Target, a BON domain-containing protein from Bacteroidota: MGNLKEFVLLFRLPQEDNQLTNERAAKINQQWKKFIALIASQVKLVNVSRLSFEGTIIKSDLSVVHKTVLENGFFVSGNLTMKSETIENVILVAKKCPILLVGGTVEVRQTIPLN

Starting nanobody (VHH), numbered sequentially along the chain: EVQLVESGGGLVQPGGSLRLSCAASGFDFDYFSMYWVRQAPGKGLEWVATIGYKGKKKYYVDSVKGRFTISRDNAKKSLYLQMNSLRAEDTAVYYCARLKGYPPFGFELTDENIYRGQGTLVTVSS

Backbone model:
Amino acid sequence: MGNLKEFVLLFRLPQEDNQLTNERAAKINQQWKKFIALIASQVKLVNVSRLSFEGTIIKSDLSVVHKTVLENGFFVSGNLTMKSETIENVILVAKKCPILLVGGTVEVRQTIPLN
Amino acid sequence: EVQLVESGGGLVQPGGSLRLSCAASGFDFDYFSMYWVRQAPGKGLEWVATIGYKGKKKYYVDSVKGRFTISRDNAKKSLYLQMNSLRAEDTAVYYCARLKGYPPFGFELTDENIYRGQGTLVTVSS
């Protein structure tokens, strides 16, 4: 194995397309399980998280606002961290993400170690 | 804290109508999509209908399409379900619901994933 780098896949969803349907929910759950299994079998899966709709923003003046950031109609819904030798391989994996089928996006960012 | 209170359930004959109401408090109601879910005796939770936060996008499970109408009044922080042409199989406890979050895995109808109220019983008896 060459030099493994760490990448975060940051998931975002449009506000209106976060509706639950039985058919939609069942299909998406199955596709997410397959996506996670693919990453675990081919690359090193580090972590995966889903996020609450509840959130808190601490501003530079130390004030606290109990909301999440909504940017251009999108909010952050979760993330996945994985290892790979190249960003190109991570992009290929990210193109298979089920969130794309429901109007979401995947932002791929390499992490820089704190050490 | 998030509170959802359902009302308007009752006993009705097949073919009849009922209108369910849900009063929401403790969160910014007009920021969230809202849901009706139901639980028949001995069954799990079943999704019934969804309405987007603007009140424009509406989705229904196939078994209720054309018979049920979801609506909301953001000024009153209220969610509604108009149920027409009721059938015996519509008998259930109906819950008003809001998602806690939208996980990257999709989601399941569980108390880990939704807020819901106490429910209101709808009985359709021939």
């Amino acid at each position: 194995m060459g030099n493994l780098k760490e990448f975060v896949l940051l998931f975002r969803l449009p506000q209106e397309d976060n509706q639950l349907t039985n058919e939609r929910a069942a299909k998406i759950n199955q596709q997410w399980k397959k996506f996670i299994a693919l990453i675990a079998s081919q690359v090193k899966l580090v972590n995966v998280s889903r996020l609450s709709f509840e959130g808190t923003i601490i501003k530079s003046d130390l004030s606290v606002v109990h909301k999440t950031v909504l940017e251009n109609g999108f909010f952050v819904s979760g993330n996945l961290t994985m290892k790979s030798e190249t960003i190109e391989n991570v992009i290929l994996v990210a193109k298979k993400c089920p969130i794309l089928l429901v109007g979401g996006t995947v932002e791929v960012r390499q992490t820089i170690p704190l050490n | 804290e998030v509170q959802l209170v359902e009302s308007g359930g009752g006993l009705v004959q097949p073919g009849g109508s009922l209108r369910l109401s849900c009063a929401a408090s403790g969160f910014d109601f007009d920021y969230f999509s809202m849901y009706w879910v139901r639980q028949a005796p001995g069954k799990g939770l079943e999704w019934v209908a969804t309405i987007g936060y603007k009140g424009k996008k509406k989705y229904y499970v196939d078994s209720v399409k054309g018979r049920f109408t979801i609506s909301r009044d953001n000024a009153k922080k209220s969610l509604y379900l108009q149920m027409n042409s009721l059938r015996a199989e519509d008998t259930a406890v109906y819950y008003c619901a809001r998602l806690k979050g939208y996980p990257p895995f999709g989601f399941e109808l569980t108390d880990e994933n939704i807020y819901r109220g106490q429910g209101t019983l709808v009985t359709v008896s021939s």

All structures and binding outcomes described here were predicted computationally rather than measured.

## Trial 1: G101D

G101 in CDR3, which only grazed target L51, S52 and F53, was replaced with aspartate. The result was a predicted loss of affinity, and the starting design remained the parent sequence. The variant could not be placed reliably on the target. A charged side chain may fit poorly here, or the loop may need the flexibility of glycine.

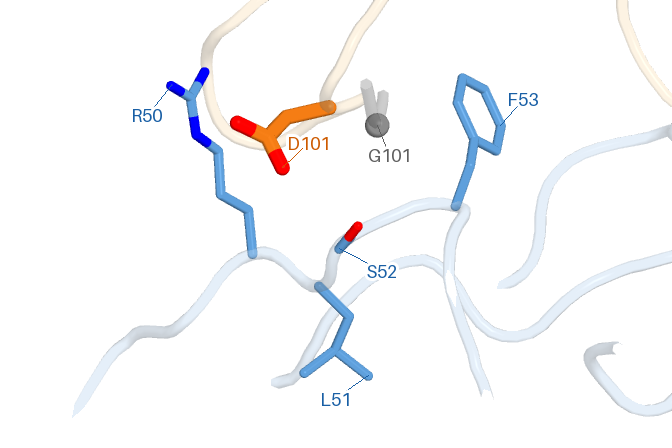
G101D near target R50, L51, S52 and F53, with the old side chain in gray, the new one in orange and target residues in blue. Each close-up shows one of several predicted models, with close polar atoms joined by dashes; a bond that most other predictions lack is treated as absent in the text.

## Trial 2: Y102K and P104L

In CDR3, Y102 lay against target L13, N18 and F53, while P104 contacted target W32, S49 and R50 and hydrogen-bonded to W32 through its backbone. The double replacement ranked lower and was dropped. No dependable binding mode emerged. Exchanging an aromatic ring for a charge beside nonpolar residues may have been costly, but the two effects were not separated.

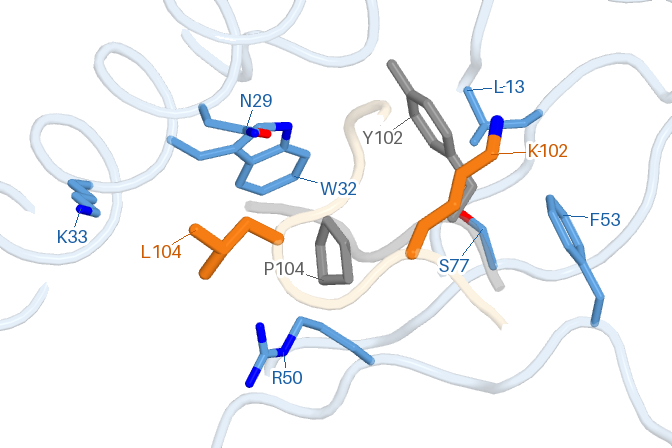
Y102K and P104L among target residues including L13, W32, R50 and F53.

## Trial 3: K100Y

Tyrosine replaced CDR3 residue K100, whose backbone hydrogen-bonded to target S52 and F53. This was expected to reduce affinity, so lysine stayed. The modelled complex was uncertain, and backbone bonds alone do not explain a side-chain preference. The bulky ring may have disturbed the loop that presented them.

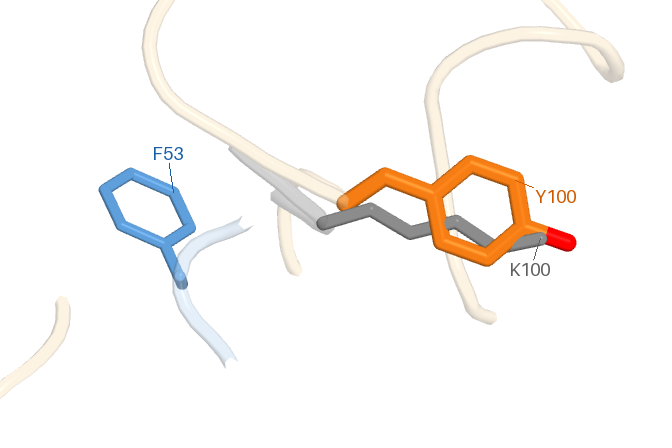
K100Y beside target F53.

## Trial 4: K54H and Y115K

Both positions were peripheral: K54 in CDR2 brushed target E16, and Y115 in CDR3 brushed target E54. The variant ranked below the parent sequence and was set aside. Its position on the target was unresolved, and such slight original contacts offered no clear explanation.

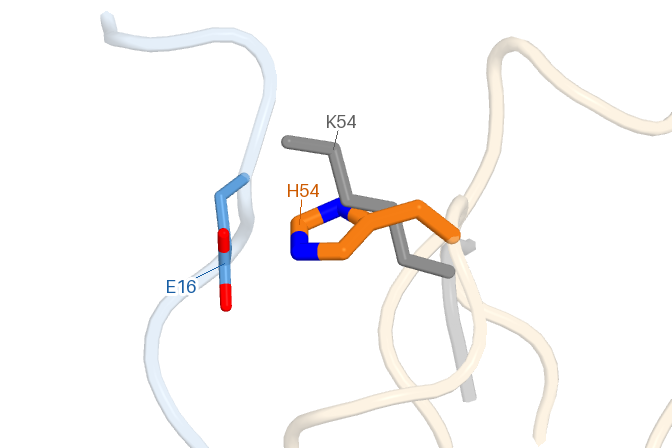
K54H beside target E16.

## Trial 5: Y31K and P104E

Y31 in CDR1 touched target L70 and made a backbone hydrogen bond to target Q15, while P104 sat against target W32, S49 and R50. Together the replacements gave a predicted gain, and both entered the parent sequence.

K31 had no persistent contact. E104 lay against target F11, W32 and S77 and hydrogen-bonded to S77 and the G78 backbone. Binder F105 also gained contacts with target F11, S49 and R50. The polar bonds available to glutamate plausibly helped, although a contribution from Y31K could not be excluded.

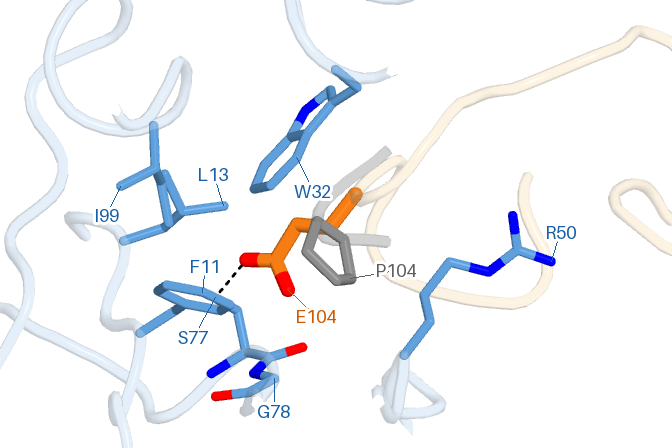
P104E among target residues including F11, W32, S77 and G78.

## Trial 6: Y102H and N113H

Y102 now contacted target L13, S52, F53 and S77 and shared a backbone hydrogen bond with target L51. N113, also in CDR3, hydrogen-bonded to target R50. Histidine at both positions was expected to enhance affinity, and the pair was carried forward.

H102 touched target L13, F53 and F75 and bonded to the target P14 backbone, while H113 preserved the bond to R50. Binder E104 exchanged its contacts with target W32 and S77 for contacts with target L13 and V102 and a salt bridge to target R24. The smaller ring at 102 may have let the loop resettle, but neither replacement was tested alone.

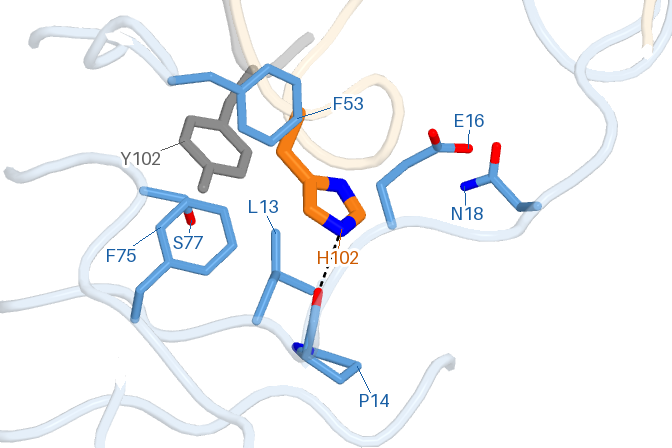
Y102H with target residues including L13, P14, F53 and F75.

## Trial 7: H102Y and F105P

H102, which contacted target L13, P14, F53 and F75, reverted to tyrosine. Proline replaced CDR3 residue F105, which rested against target F11, W32, S49, R50 and G78. The combination ranked lower and was not retained.

Y102 regained its backbone bond to target L51 but lacked the bond to P14, and P105 reached only target W32 and R50. Either the loss of histidine or the restriction that proline imposes on a backbone could have been responsible.

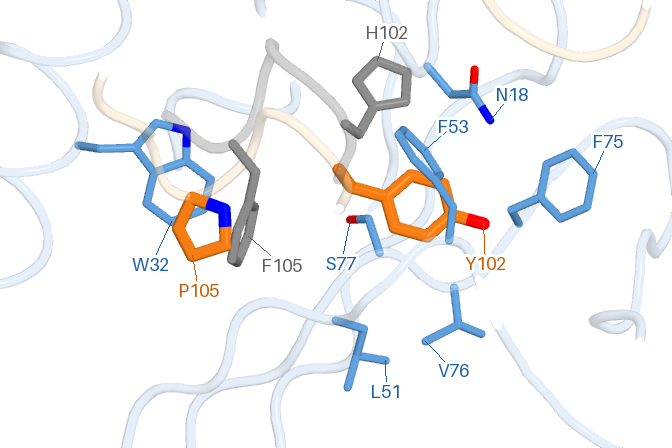
H102Y and F105P with target residues including W32, L51, F53 and F75.

## Trial 8: F32Y and R98A

F32 in CDR1 leaned on target F53, and R98 in CDR3 formed a salt bridge with target E54. Replacing both produced a large predicted loss, leaving the parent sequence unchanged. No trustworthy arrangement of the complex was obtained. Alanine cannot pair with an acidic residue, which was a likely cause, though the added hydroxyl at position 32 may also have interfered.

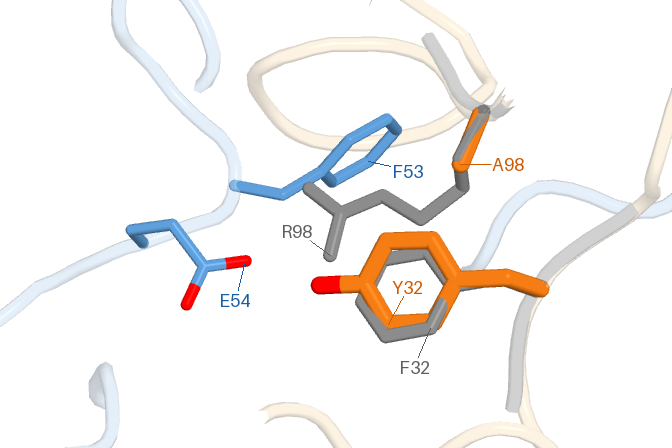
F32Y and R98A laid onto the parent's pose, beside target F53 and E54.

## Trial 9: Y115F

This replacement removed the hydroxyl from Y115, which made only glancing contact with target S52 and E54. Predicted affinity was essentially unchanged, and tyrosine was kept. F115 formed no lasting contact, suggesting that the hydroxyl contributed little in this parent sequence.

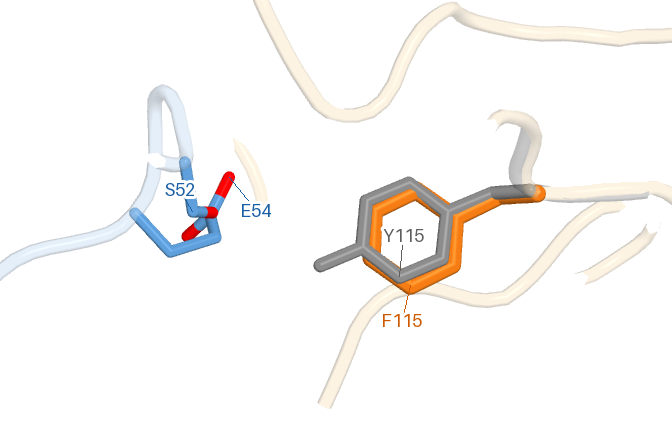
Y115F near target S52 and E54.

## Trial 10: F107L

Leucine replaced F107 in CDR3, which lay against target L20 and hydrogen-bonded through its backbone to target N29. The variant ranked far lower and was discarded. Its binding mode could not be assigned with confidence. Because leucine is also hydrophobic, the size or flat shape of the ring probably mattered, either for covering target L20 or for supporting the loop.

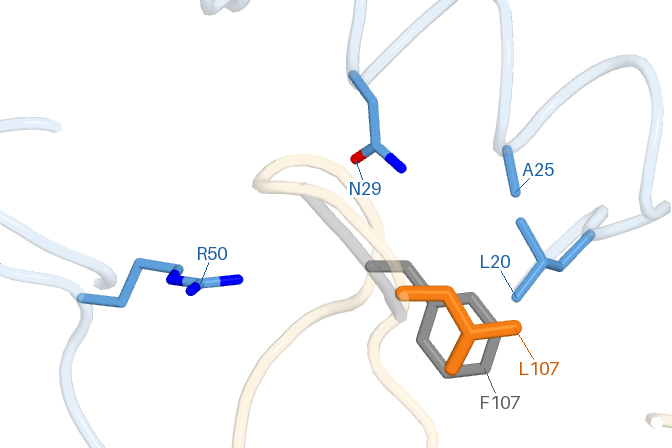
F107L near target L20, A25, N29 and R50.

## Trial 11: Y53W and P103N

Y53 in CDR2 touched target D17 and bonded to it through its backbone, while P103 in CDR3 contacted target L20. A predicted loss followed, and neither replacement was adopted.

W53 contacted target E16 and D17, N103 bonded to the target L20 backbone, and binder S33 gained a bond to target Q19. However, binder W47, T50 and K57 lost interactions with target T21, L20 and Q19, respectively. The larger ring or the loss of proline's rigidity may have shifted the fit along this target loop.

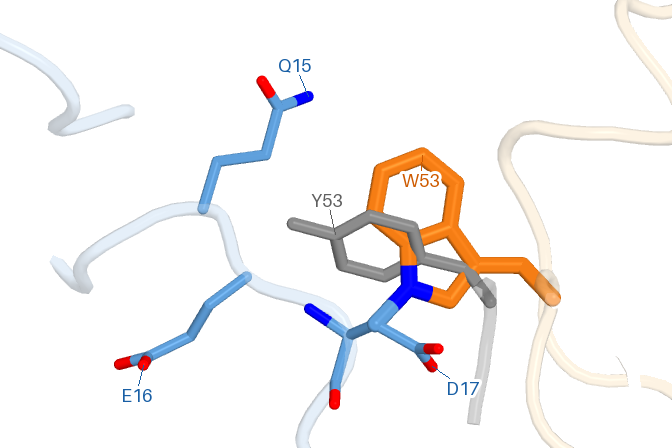
Y53W beside target Q15, E16 and D17.

## Trial 12: L109F

L109 in CDR3, which had no stable target contact in the parent sequence, became phenylalanine. This replacement was expected to enhance affinity greatly and was retained.

F109 itself only skimmed target L20 and N22. Elsewhere, binder Y35 gained a hydrogen bond to the target L20 backbone, binder L99 met the same residue, and binder P103 reached target I28. The benefit therefore seemed indirect, with the larger ring perhaps bracing CDR3 in a shape suited to the target.

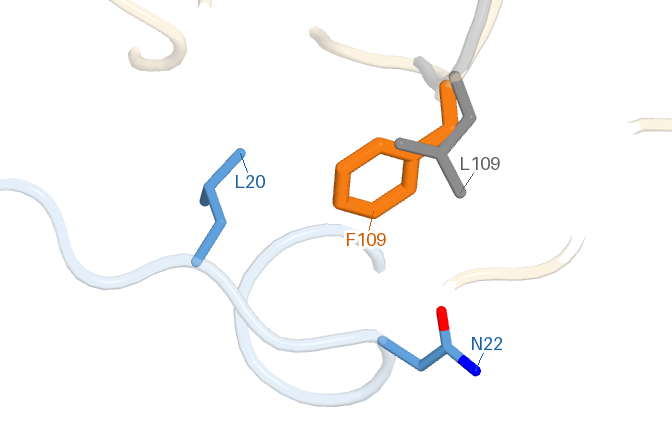
L109F near target L20 and N22.

## Trial 13: G52R and F105Y

G52 in CDR2 lay just within reach of target D17 and Q19. F105 contacted target F11, L13, W32, R50, S77 and G78, and its backbone bonded to W32. The predicted loss from the pair was large, and the parent sequence stood.

R52 formed a salt bridge with target D17, and Y105 hydrogen-bonded to target S77 and G78. Yet binder W47, T50 and K57 again lost interactions with target T21, L20 and Q19. Crowding by arginine or the cost of burying a hydroxyl may have outweighed the new bonds.

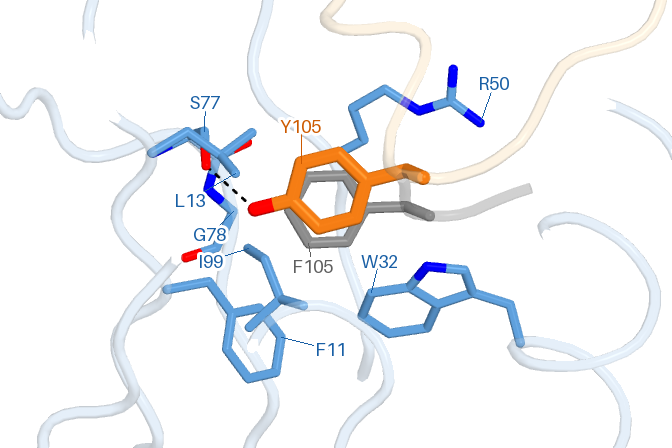
F105Y among target residues including F11, W32, S77 and G78.

## Trial 14: K57Q and K100H

K57 in CDR2 rested on target Q19, and K100 shared a backbone hydrogen bond with target F53. Replacing both lysines was expected to reduce affinity, so both were kept.

Q57 scarcely reached target Q19. H100 maintained the bond to F53 and added one to target S52, but binder H102, P103 and Y115 lost interactions with target N18, I28 and E54, respectively. Removing positive charge near acidic target loops may have contributed, although neither replacement was isolated.

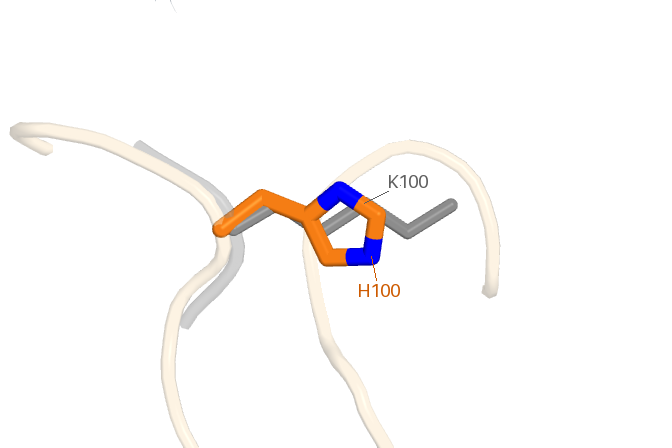
K100H, with no target residue near enough to be drawn.

## Trial 15: Y59Q

Y59 in CDR2 spanned target Q19 and T21 and hydrogen-bonded to Q19. With glutamine in its place, the design ranked lower and was not pursued. Q59 retained only the T21 contact, and binder P103 and Y115 lost interactions with target I28 and E54. Tyrosine probably suited this site by offering both a broad ring and a polar tip.

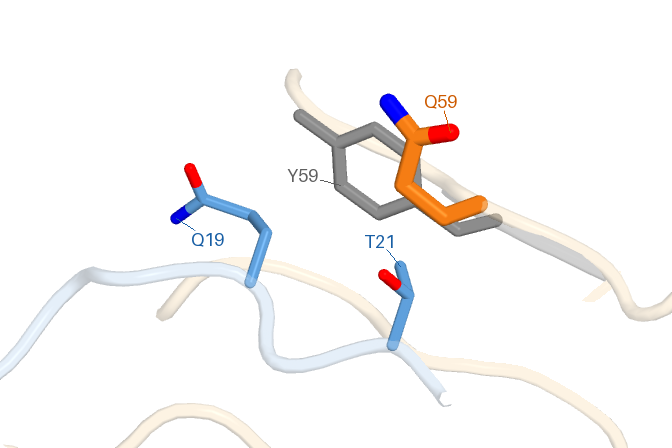
Y59Q beside target Q19 and T21.

## Trial 16: F105G

Glycine removed the side chain of F105, which sat among target F11, L13, W32, R50, S77 and G78. The variant ranked about level with the parent sequence, which was kept.

G105 made only faint contact with target I28, W32 and R50, and binder H113 lost its packing against R50. Meanwhile, binder H102 gained contact with target F75, and binder P103 and E104 gained hydrogen bonds to target R50 and W32, respectively. These adjustments may have compensated, or the ring contributed less than its contacts implied.

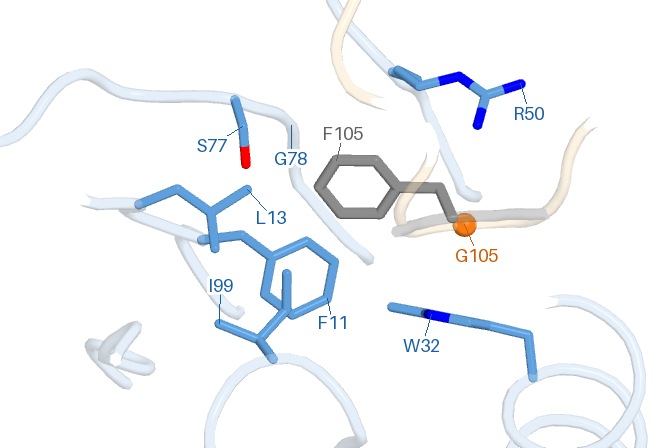
F105G among target residues including F11, L13, W32 and R50.

## Final design and interface preferences

The best design was that of trial 12, carrying Y31K, Y102H, P104E, L109F and N113H. It ranked far higher than the start, and its interface was predicted with confidence.

Final sequence: EVQLVESGGGLVQPGGSLRLSCAASGFDFDKFSMYWVRQAPGKGLEWVATIGYKGKKKYYVDSVKGRFTISRDNAKKSLYLQMNSLRAEDTAVYYCARLKGHPEFGFEFTDEHIYRGQGTLVTVSS

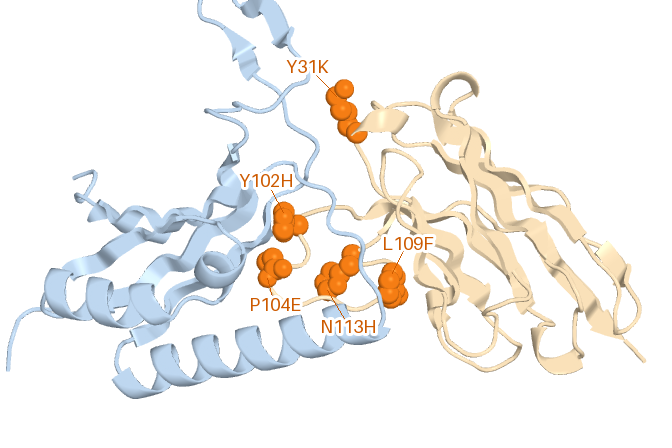
The final complex, with the target in pale blue, the binder in pale orange and side chains that differ from the start as orange spheres.

Around target residues 19–22, the predictions favored aromatic side chains on the binder. Single replacements supported phenylalanine over leucine at 107 and 109, and tyrosine over glutamine at 59. Binder Y35, W47, T50 and K57 also held this segment, and variants that loosened its contacts ranked lower even when they formed new bonds.

Along target residues 50–54, the favored binder offered F32 against F53, a positive R98 opposite E54, the K100 backbone bonded to F53, and polar H113 bonded to R50. It also placed the compact H102 ring against target L13 and F53 and acidic E104 opposite target R24. Support for the side chains at 32, 98, 102, 104 and 113 came only from paired replacements.

The predictions argued against aspartate in place of binder G101, tyrosine in place of K100, and the combination of G52R with F105Y. By contrast, the F105 ring and the Y115 hydroxyl could each be removed with little predicted effect in the parent sequences tested.